# Side-chain replacements in a minibinder against a DUF2218 domain-containing protein

Target sequence: MLKQTVTACGAKLACQVDWMGPKTGQMELDMPVSTSTVATAHASKYLQQLCKHWSHKFAVEFTAEHGRVPFSDTAEVTFAADANALHVTLSVAEPSQLERYETVVADHLKRFAFREELHITWNT

Starting binder sequence: MSEEELWELLREYMDEEQLEDLREYVEEVREEKGEEAAMNFLIEMFLFLVYDDQFDGGAAKKIFILLKKR

Folding the sequences together gives this model.
Amino acid sequence: MLKQTVTACGAKLACQVDWMGPKTGQMELDMPVSTSTVATAHASKYLQQLCKHWSHKFAVEFTAEHGRVPFSDTAEVTFAADANALHVTLSVAEPSQLERYETVVADHLKRFAFREELHITWNT
Amino acid sequence: MSEEELWELLREYMDEEQLEDLREYVEEVREEKGEEAAMNFLIEMFLFLVYDDQFDGGAAKKIFILLKKR
């Protein structure tokens, strides 16, 4: 069960602590979140393009309406598409890296949106 | 690398609908701004899809500059 990488317990503790840790934090992940609602009529198109692009690098899961891209164990972005907007949620454990990932996501969206100018504003 | 080779490589990153939309746009760029602008846009799109400067140490930008010099 606990062969996951989350805890490299090389010590005698056997690090079942990985799984005896506080249960209260599991649902929240203790990650800063930044969100953006990007107005566009083409949200599902961009979602799918981005997810296909990043599937070459990351373990991406997506549908026409929802996507998840885990950049690392400590950073991921999710997408939700509706008829009027692409809803972006960026979760990054290290606050100093949040702006970097915001820039990465925004720059990729703008590249796929080569026929329109997207206005991307982040709410942290 | 020829334009045809770039389009063939892009098939690994875009489906046919996305490719057709991109082809139409590249032709609009070619008509409005010329052949060099169209090729630069296509090369930049390819490098963007293959590399990520935030994850690659700036490789896409460096490669693009080298390709422009030919």

The target was a DUF2218 domain-containing protein from Alphaproteobacteria. Its largely helical site, spanning H42 to F58, F71, and R100 to R115, mixed basic and aromatic side chains. The 70-residue binder met it with three helices and two loops. All structures and binding effects described here were computed rather than measured.

Each trial modified the best binder so far, called the parent, and replacements were carried forward only where stated.

## Trial 1: F to T at position 55

Replacing F with T at position 55 left the binder's predicted grip about as it was. The loop's phenyl ring had rested against target F58, F71, Y101 and V104, whereas threonine found no lasting partner. The contacts did not explain this tolerance.

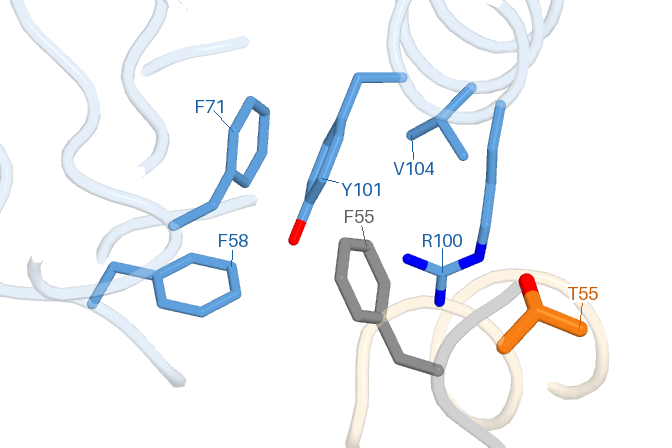
F (gray) to T (orange) at position 55, with target F58, F71, Y101 and V104 in blue. Throughout, dashed lines are the polar contacts of just the one model drawn; the text counts only contacts that most of the models share.

## Trial 2: E to Y at position 44

For predicted binding, E to Y at position 44 was neutral. This helix 3 residue lost its salt bridge to target R111 but still packed against it, suggesting that the charge pair was dispensable.

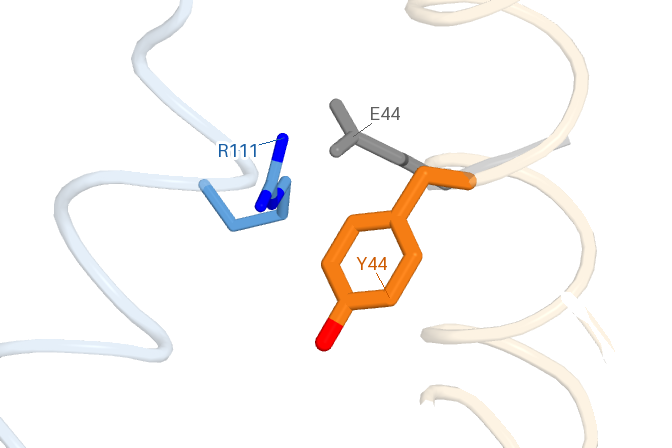
E to Y at position 44, beside target R111.

## Trial 3: Y to I at position 25

Against the parent, Y to I at position 25 was predicted to lose on binding. The helix 2 tyrosine had covered target F114 and R115, and the variant could not be placed reliably. Branched isoleucine may have substituted poorly for a flat ring.

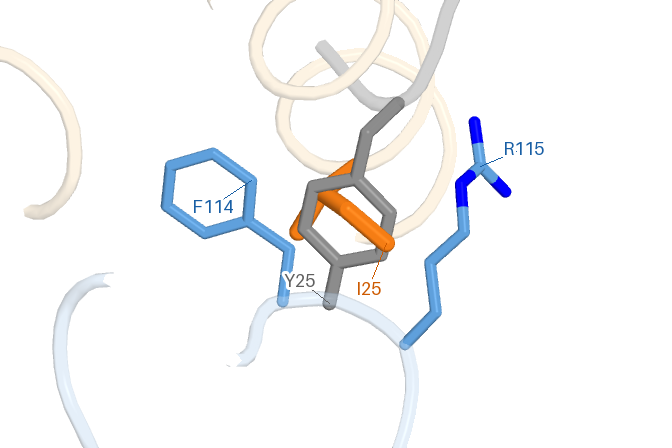
Y to I at position 25, beside target F114 and R115.

## Trial 4: Y to W at position 25

In a word, the prediction for Y to W at position 25 was neutral. Tryptophan preserved the packing against target F114 and R115, consistent with either aromatic face serving here.

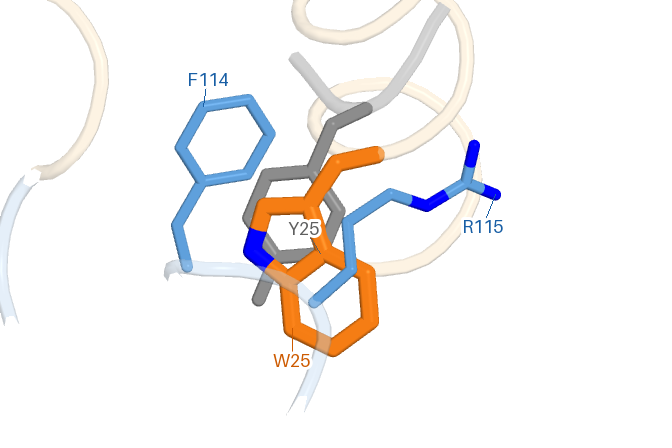
Y to W at position 25, beside target F114 and R115.

## Trial 5: F to W at position 41

The computed binding verdict on F to W at position 41 was steady. Both rings reached target F114 from helix 3, and the larger indole found no additional partner.

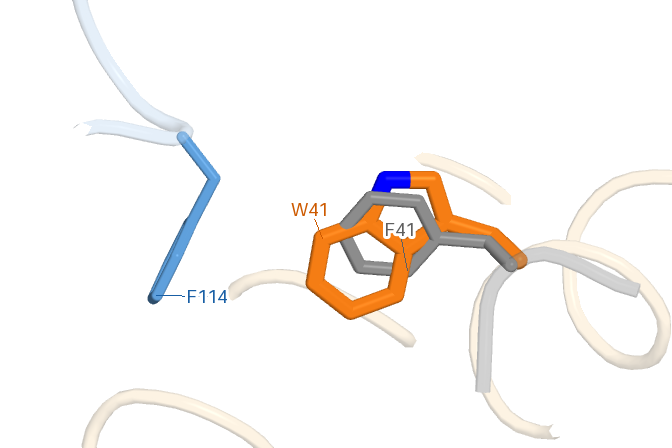
F to W at position 41, beside target F114.

## Trial 6: Y to Q at position 25 and D to L at position 52

Replacing Y with Q at position 25 and D with L at position 52 greatly loosened the predicted grip. No dependable pose emerged. Glutamine removed the ring facing target F114 and R115, while leucine could not supply the loop aspartate's hydrogen bonds to target H53, W54 and H108. Either loss, or both, could have been responsible.

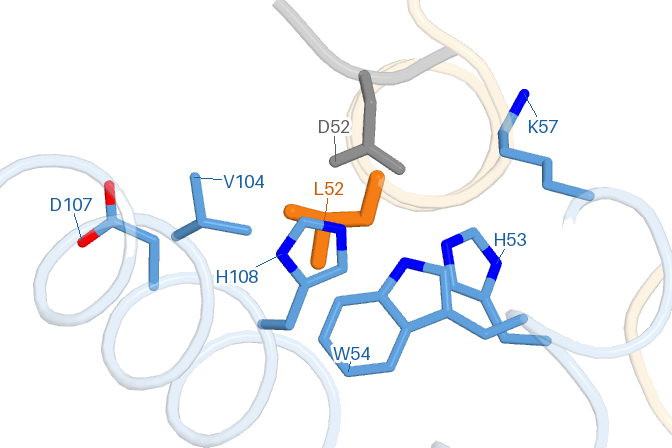
D to L at position 52, laid onto the parent's pose near target H53, W54 and H108.

## Trial 7: D to T at position 15

For predicted binding, D to T at position 15 was highly beneficial. This loop residue exchanged a salt bridge with target K52 for packing against Q48 and K52 and a backbone hydrogen bond to Q49. Binder Y13 and M14 also gained contact with target Q49, so the uncharged side chain may have let the whole segment settle closer. The variant became the parent.

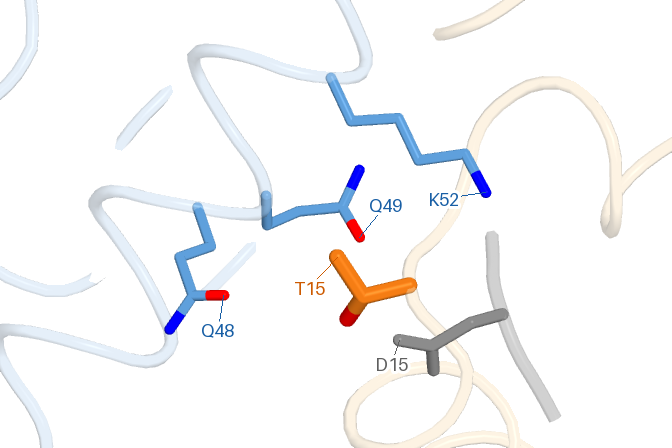
D to T at position 15, beside target Q48, Q49 and K52.

## Trial 8: Q to F at position 18

Against the parent, Q to F at position 18 roughly tied on modelled binding. The helix 2 glutamine had touched target K45 and Q49 and hydrogen-bonded to the F112 backbone. Phenylalanine lay against target Q49, F112 and F114, perhaps offsetting the lost bond with nonpolar contact.

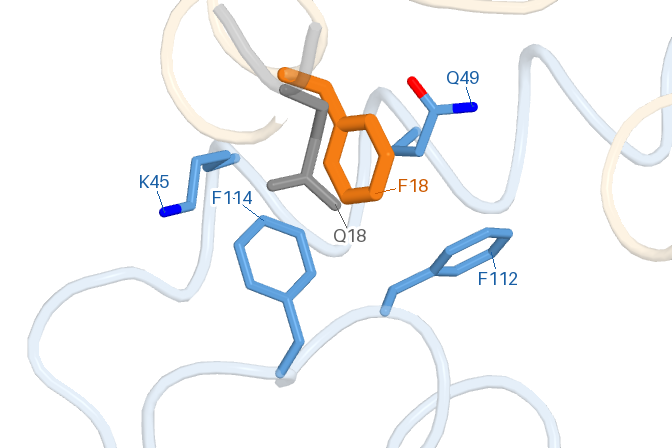
Q to F at position 18, beside target K45, Q49, F112 and F114.

## Trial 9: Y to G at position 25

In short, Y to G at position 25 was predicted to be much worse. Without a side chain, the position lost contact with target F114 and R115. Glycine's flexibility may also have weakened helix 2.

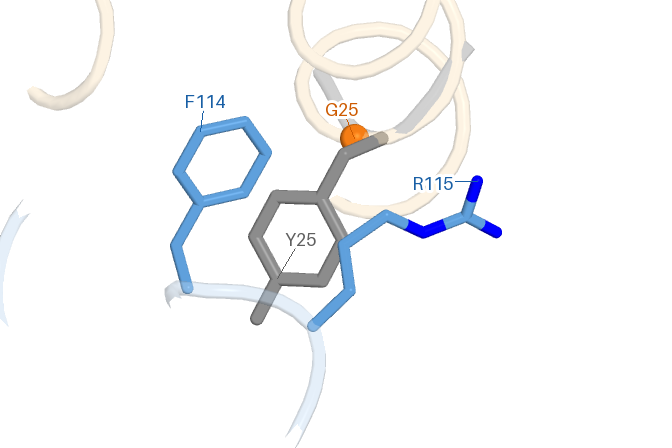
Y to G at position 25, beside target F114 and R115.

## Trial 10: L to Y at position 22

With L to Y at position 22, computed binding worsened. This helix 2 position still touched target F114, but binder F41 no longer did, suggesting that the bulkier ring crowded a shared patch.

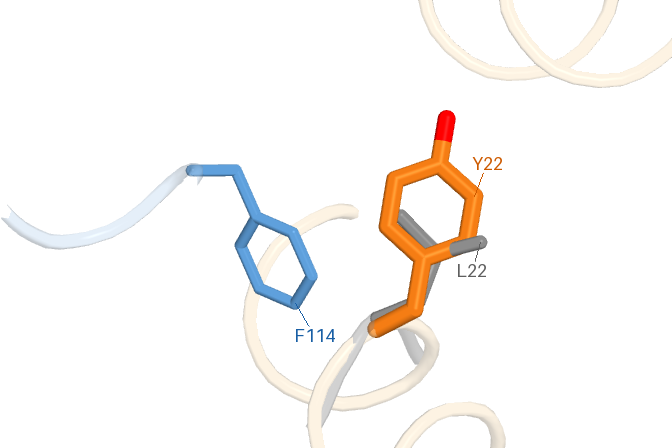
L to Y at position 22, beside target F114.

## Trial 11: D to F at position 21

Replacing D with F at position 21 tightened the predicted grip. This helix 2 residue gave up salt bridges to target K45 and R115, but its packing widened from F114 and R115 to include H42 and K45. Long basic side chains offer hydrocarbon surface as well as charge, which may have suited the ring. The replacement was carried forward.

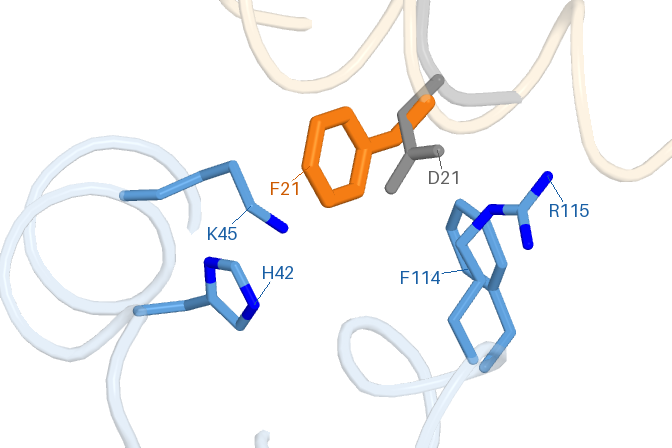
D to F at position 21, beside target H42, K45, F114 and R115.

## Trial 12: A to E at position 60

For predicted binding, A to E at position 60 was strongly detrimental. Neither residue made sustained target contact from helix 4. Binder F48 lost its packing against target F112, and binder D52 its hydrogen bond to target W54, but the cause was unclear.

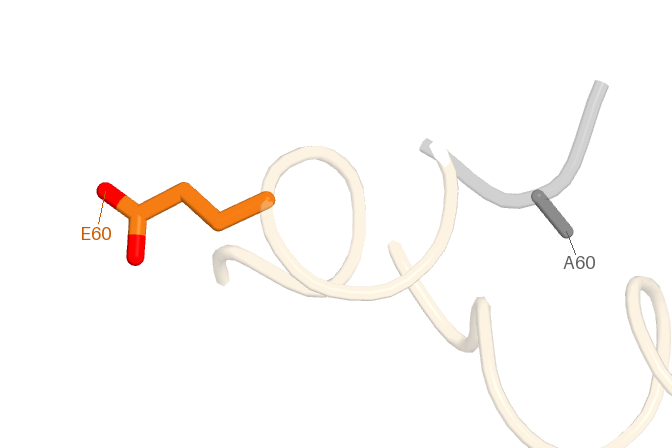
A to E at position 60, with the parent laid onto the new pose and no target residue nearby.

## Trial 13: F to L at position 55

Against the parent, F to L at position 55 lost heavily on modelled binding. Leucine retained target F58, F71 and V104 and added Y101, but lost W54 and K57. Since threonine had been tolerated in the starting design, the ring's value may have depended on the parent.

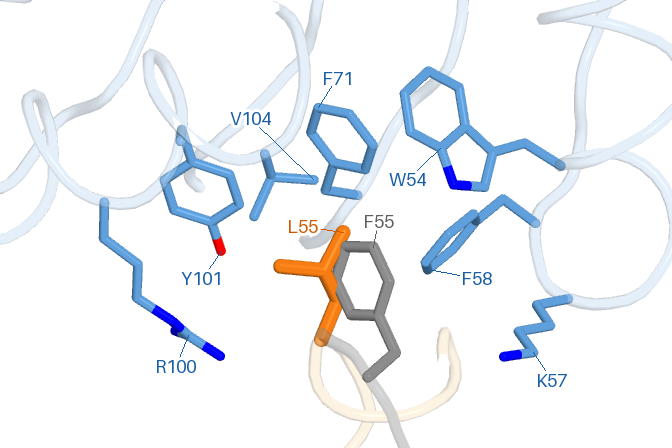
F to L at position 55, beside target W54, K57, F58, F71, Y101 and V104.

## Trial 14: W to Y at position 7

Put briefly, the prediction for W to Y at position 7 was much worse. Neither ring engaged the target persistently from helix 1, yet binder F21 parted from target H42, and binder F48 from target F112. An effect on the binder's own fold was plausible but unproven.

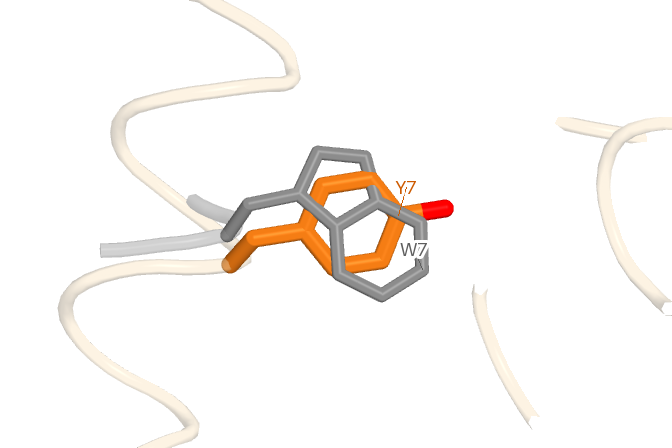
W to Y at position 7, with no target residue close enough to draw.

## Trial 15: Q to H at position 54

The computed binding verdict on Q to H at position 54 was unfavorable. Histidine preserved this loop residue's packing against target V104, D107 and H108 and its hydrogen bond to D107. The bond to target H108 disappeared, perhaps because the rigid ring could not match glutamine's geometry.

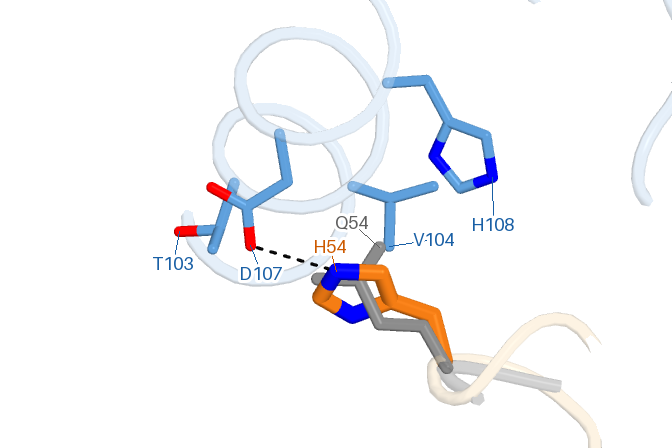
Q to H at position 54, beside target V104, D107 and H108.

## Trial 16: Q to M at position 54

Replacing Q with M at position 54 sharply loosened the predicted grip. Methionine lost the hydrogen bonds to target D107 and H108 and lay against F58, F71, Y101 and V104. Binder F55 lost contact with target W54 and K57, suggesting that the nonpolar side chain rearranged the loop.

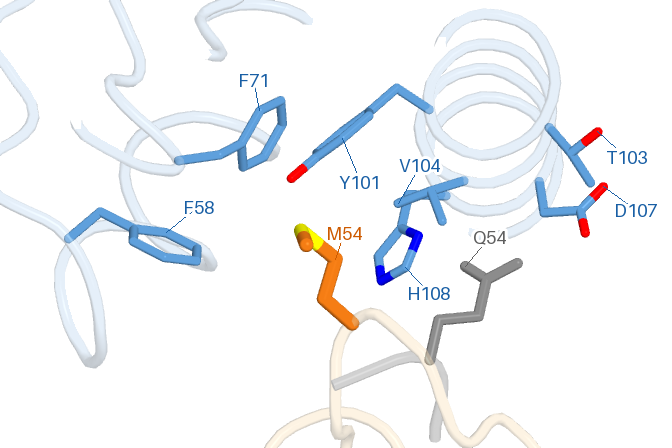
Q to M at position 54, among target F58, F71, Y101, V104, D107 and H108.

## Trial 17: F to D at position 21 and Q to M at position 54

For predicted binding, F to D at position 21 with Q to M at position 54 was detrimental. Aspartate restored the salt bridges to target K45 and R115 but lost H42, while methionine again traded hydrogen bonds for packing against target F58 and F71. The contacts did not explain why the pair cost less than methionine alone.

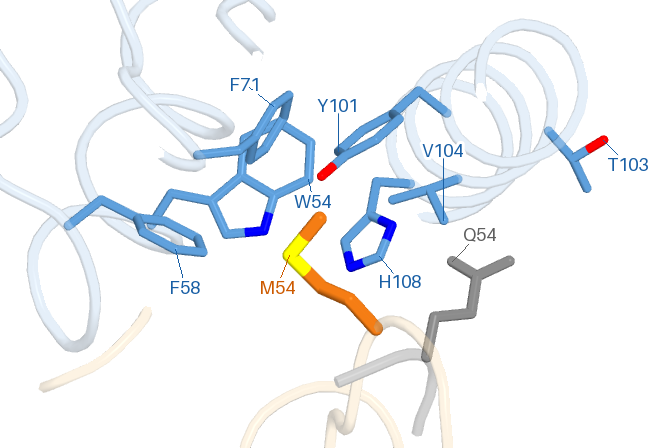
Q to M at position 54, among target W54, F58, F71, V104 and H108.

## Trial 18: Q to M at position 18 and A to E at position 60

Against the parent, Q to M at position 18 with A to E at position 60 was predicted to win on binding. Methionine gave up hydrogen bonds to target K45 and the F112 backbone, but extended the packing from Q49 and F114 to K45 and Y46. Binder E60 still had no stable target partner. Because E60 alone had fared badly in the same parent, binder M18 probably supplied the gain, although it was never tried alone. Both replacements were carried forward.

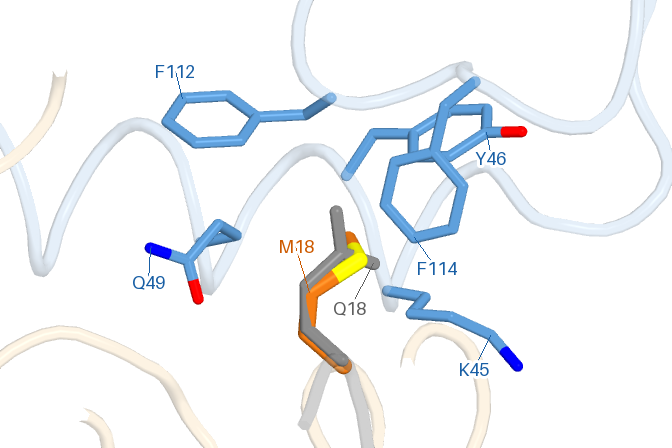
Q to M at position 18, beside target K45, Y46, Q49, F112 and F114.

## Trial 19: Y to V at position 25

In sum, Y to V at position 25 was predicted to be much worse. Valine still reached target F114 and R115, but binder F21 lost target H42, and binder F41 lost target F114. As with isoleucine, a branched aliphatic group apparently could not replace an aromatic face.

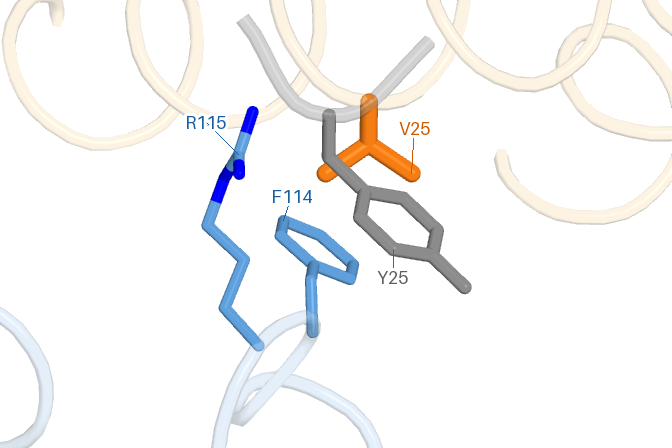
Y to V at position 25, beside target F114 and R115.

## The final design and the target's preferences

The best design came from trial 18 and carried T15, M18, F21 and E60. It was predicted to bind far better than the starting design, with a confidently modelled interface.

Final binder sequence: MSEEELWELLREYMTEEMLEFLREYVEEVREEKGEEAAMNFLIEMFLFLVYDDQFDGGAEKKIFILLKKR

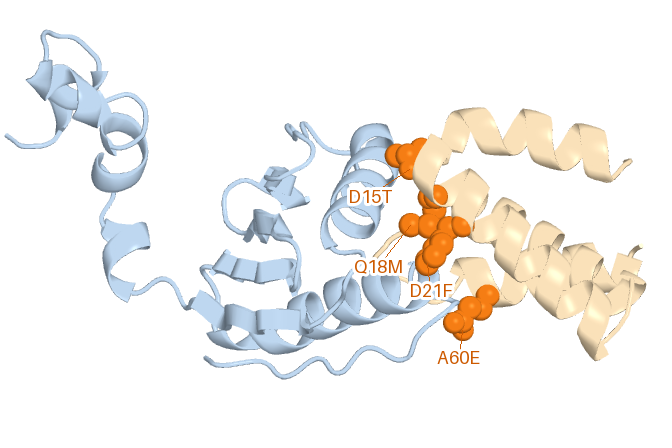
The final complex, with the target pale blue, the binder pale orange and the side chains differing from the start as orange spheres.

The predictions favored surrounding target F114 with binder M18, F21, L22, Y25, F41 and M45. They preferred an aromatic ring at positions 21 and 25, leucine over tyrosine at 22, and probably a flexible nonpolar chain at 18. Despite the site's positive charge, threonine at 15 and phenylalanine at 21 outperformed salt-bridging aspartates, although binder E24 and E28 remained paired with target R115.

In the binder's later loop, the predictions favored hydrogen-bonding glutamine at 54 and phenylalanine over leucine at 55. Binder D52 bonded to target H53 and H108, but its contribution was never isolated. Choices to avoid were small or branched residues at 25, histidine or methionine at 54, and casual changes away from the interface, where tyrosine at 7 and glutamate at 60 each carried a large predicted cost when introduced alone.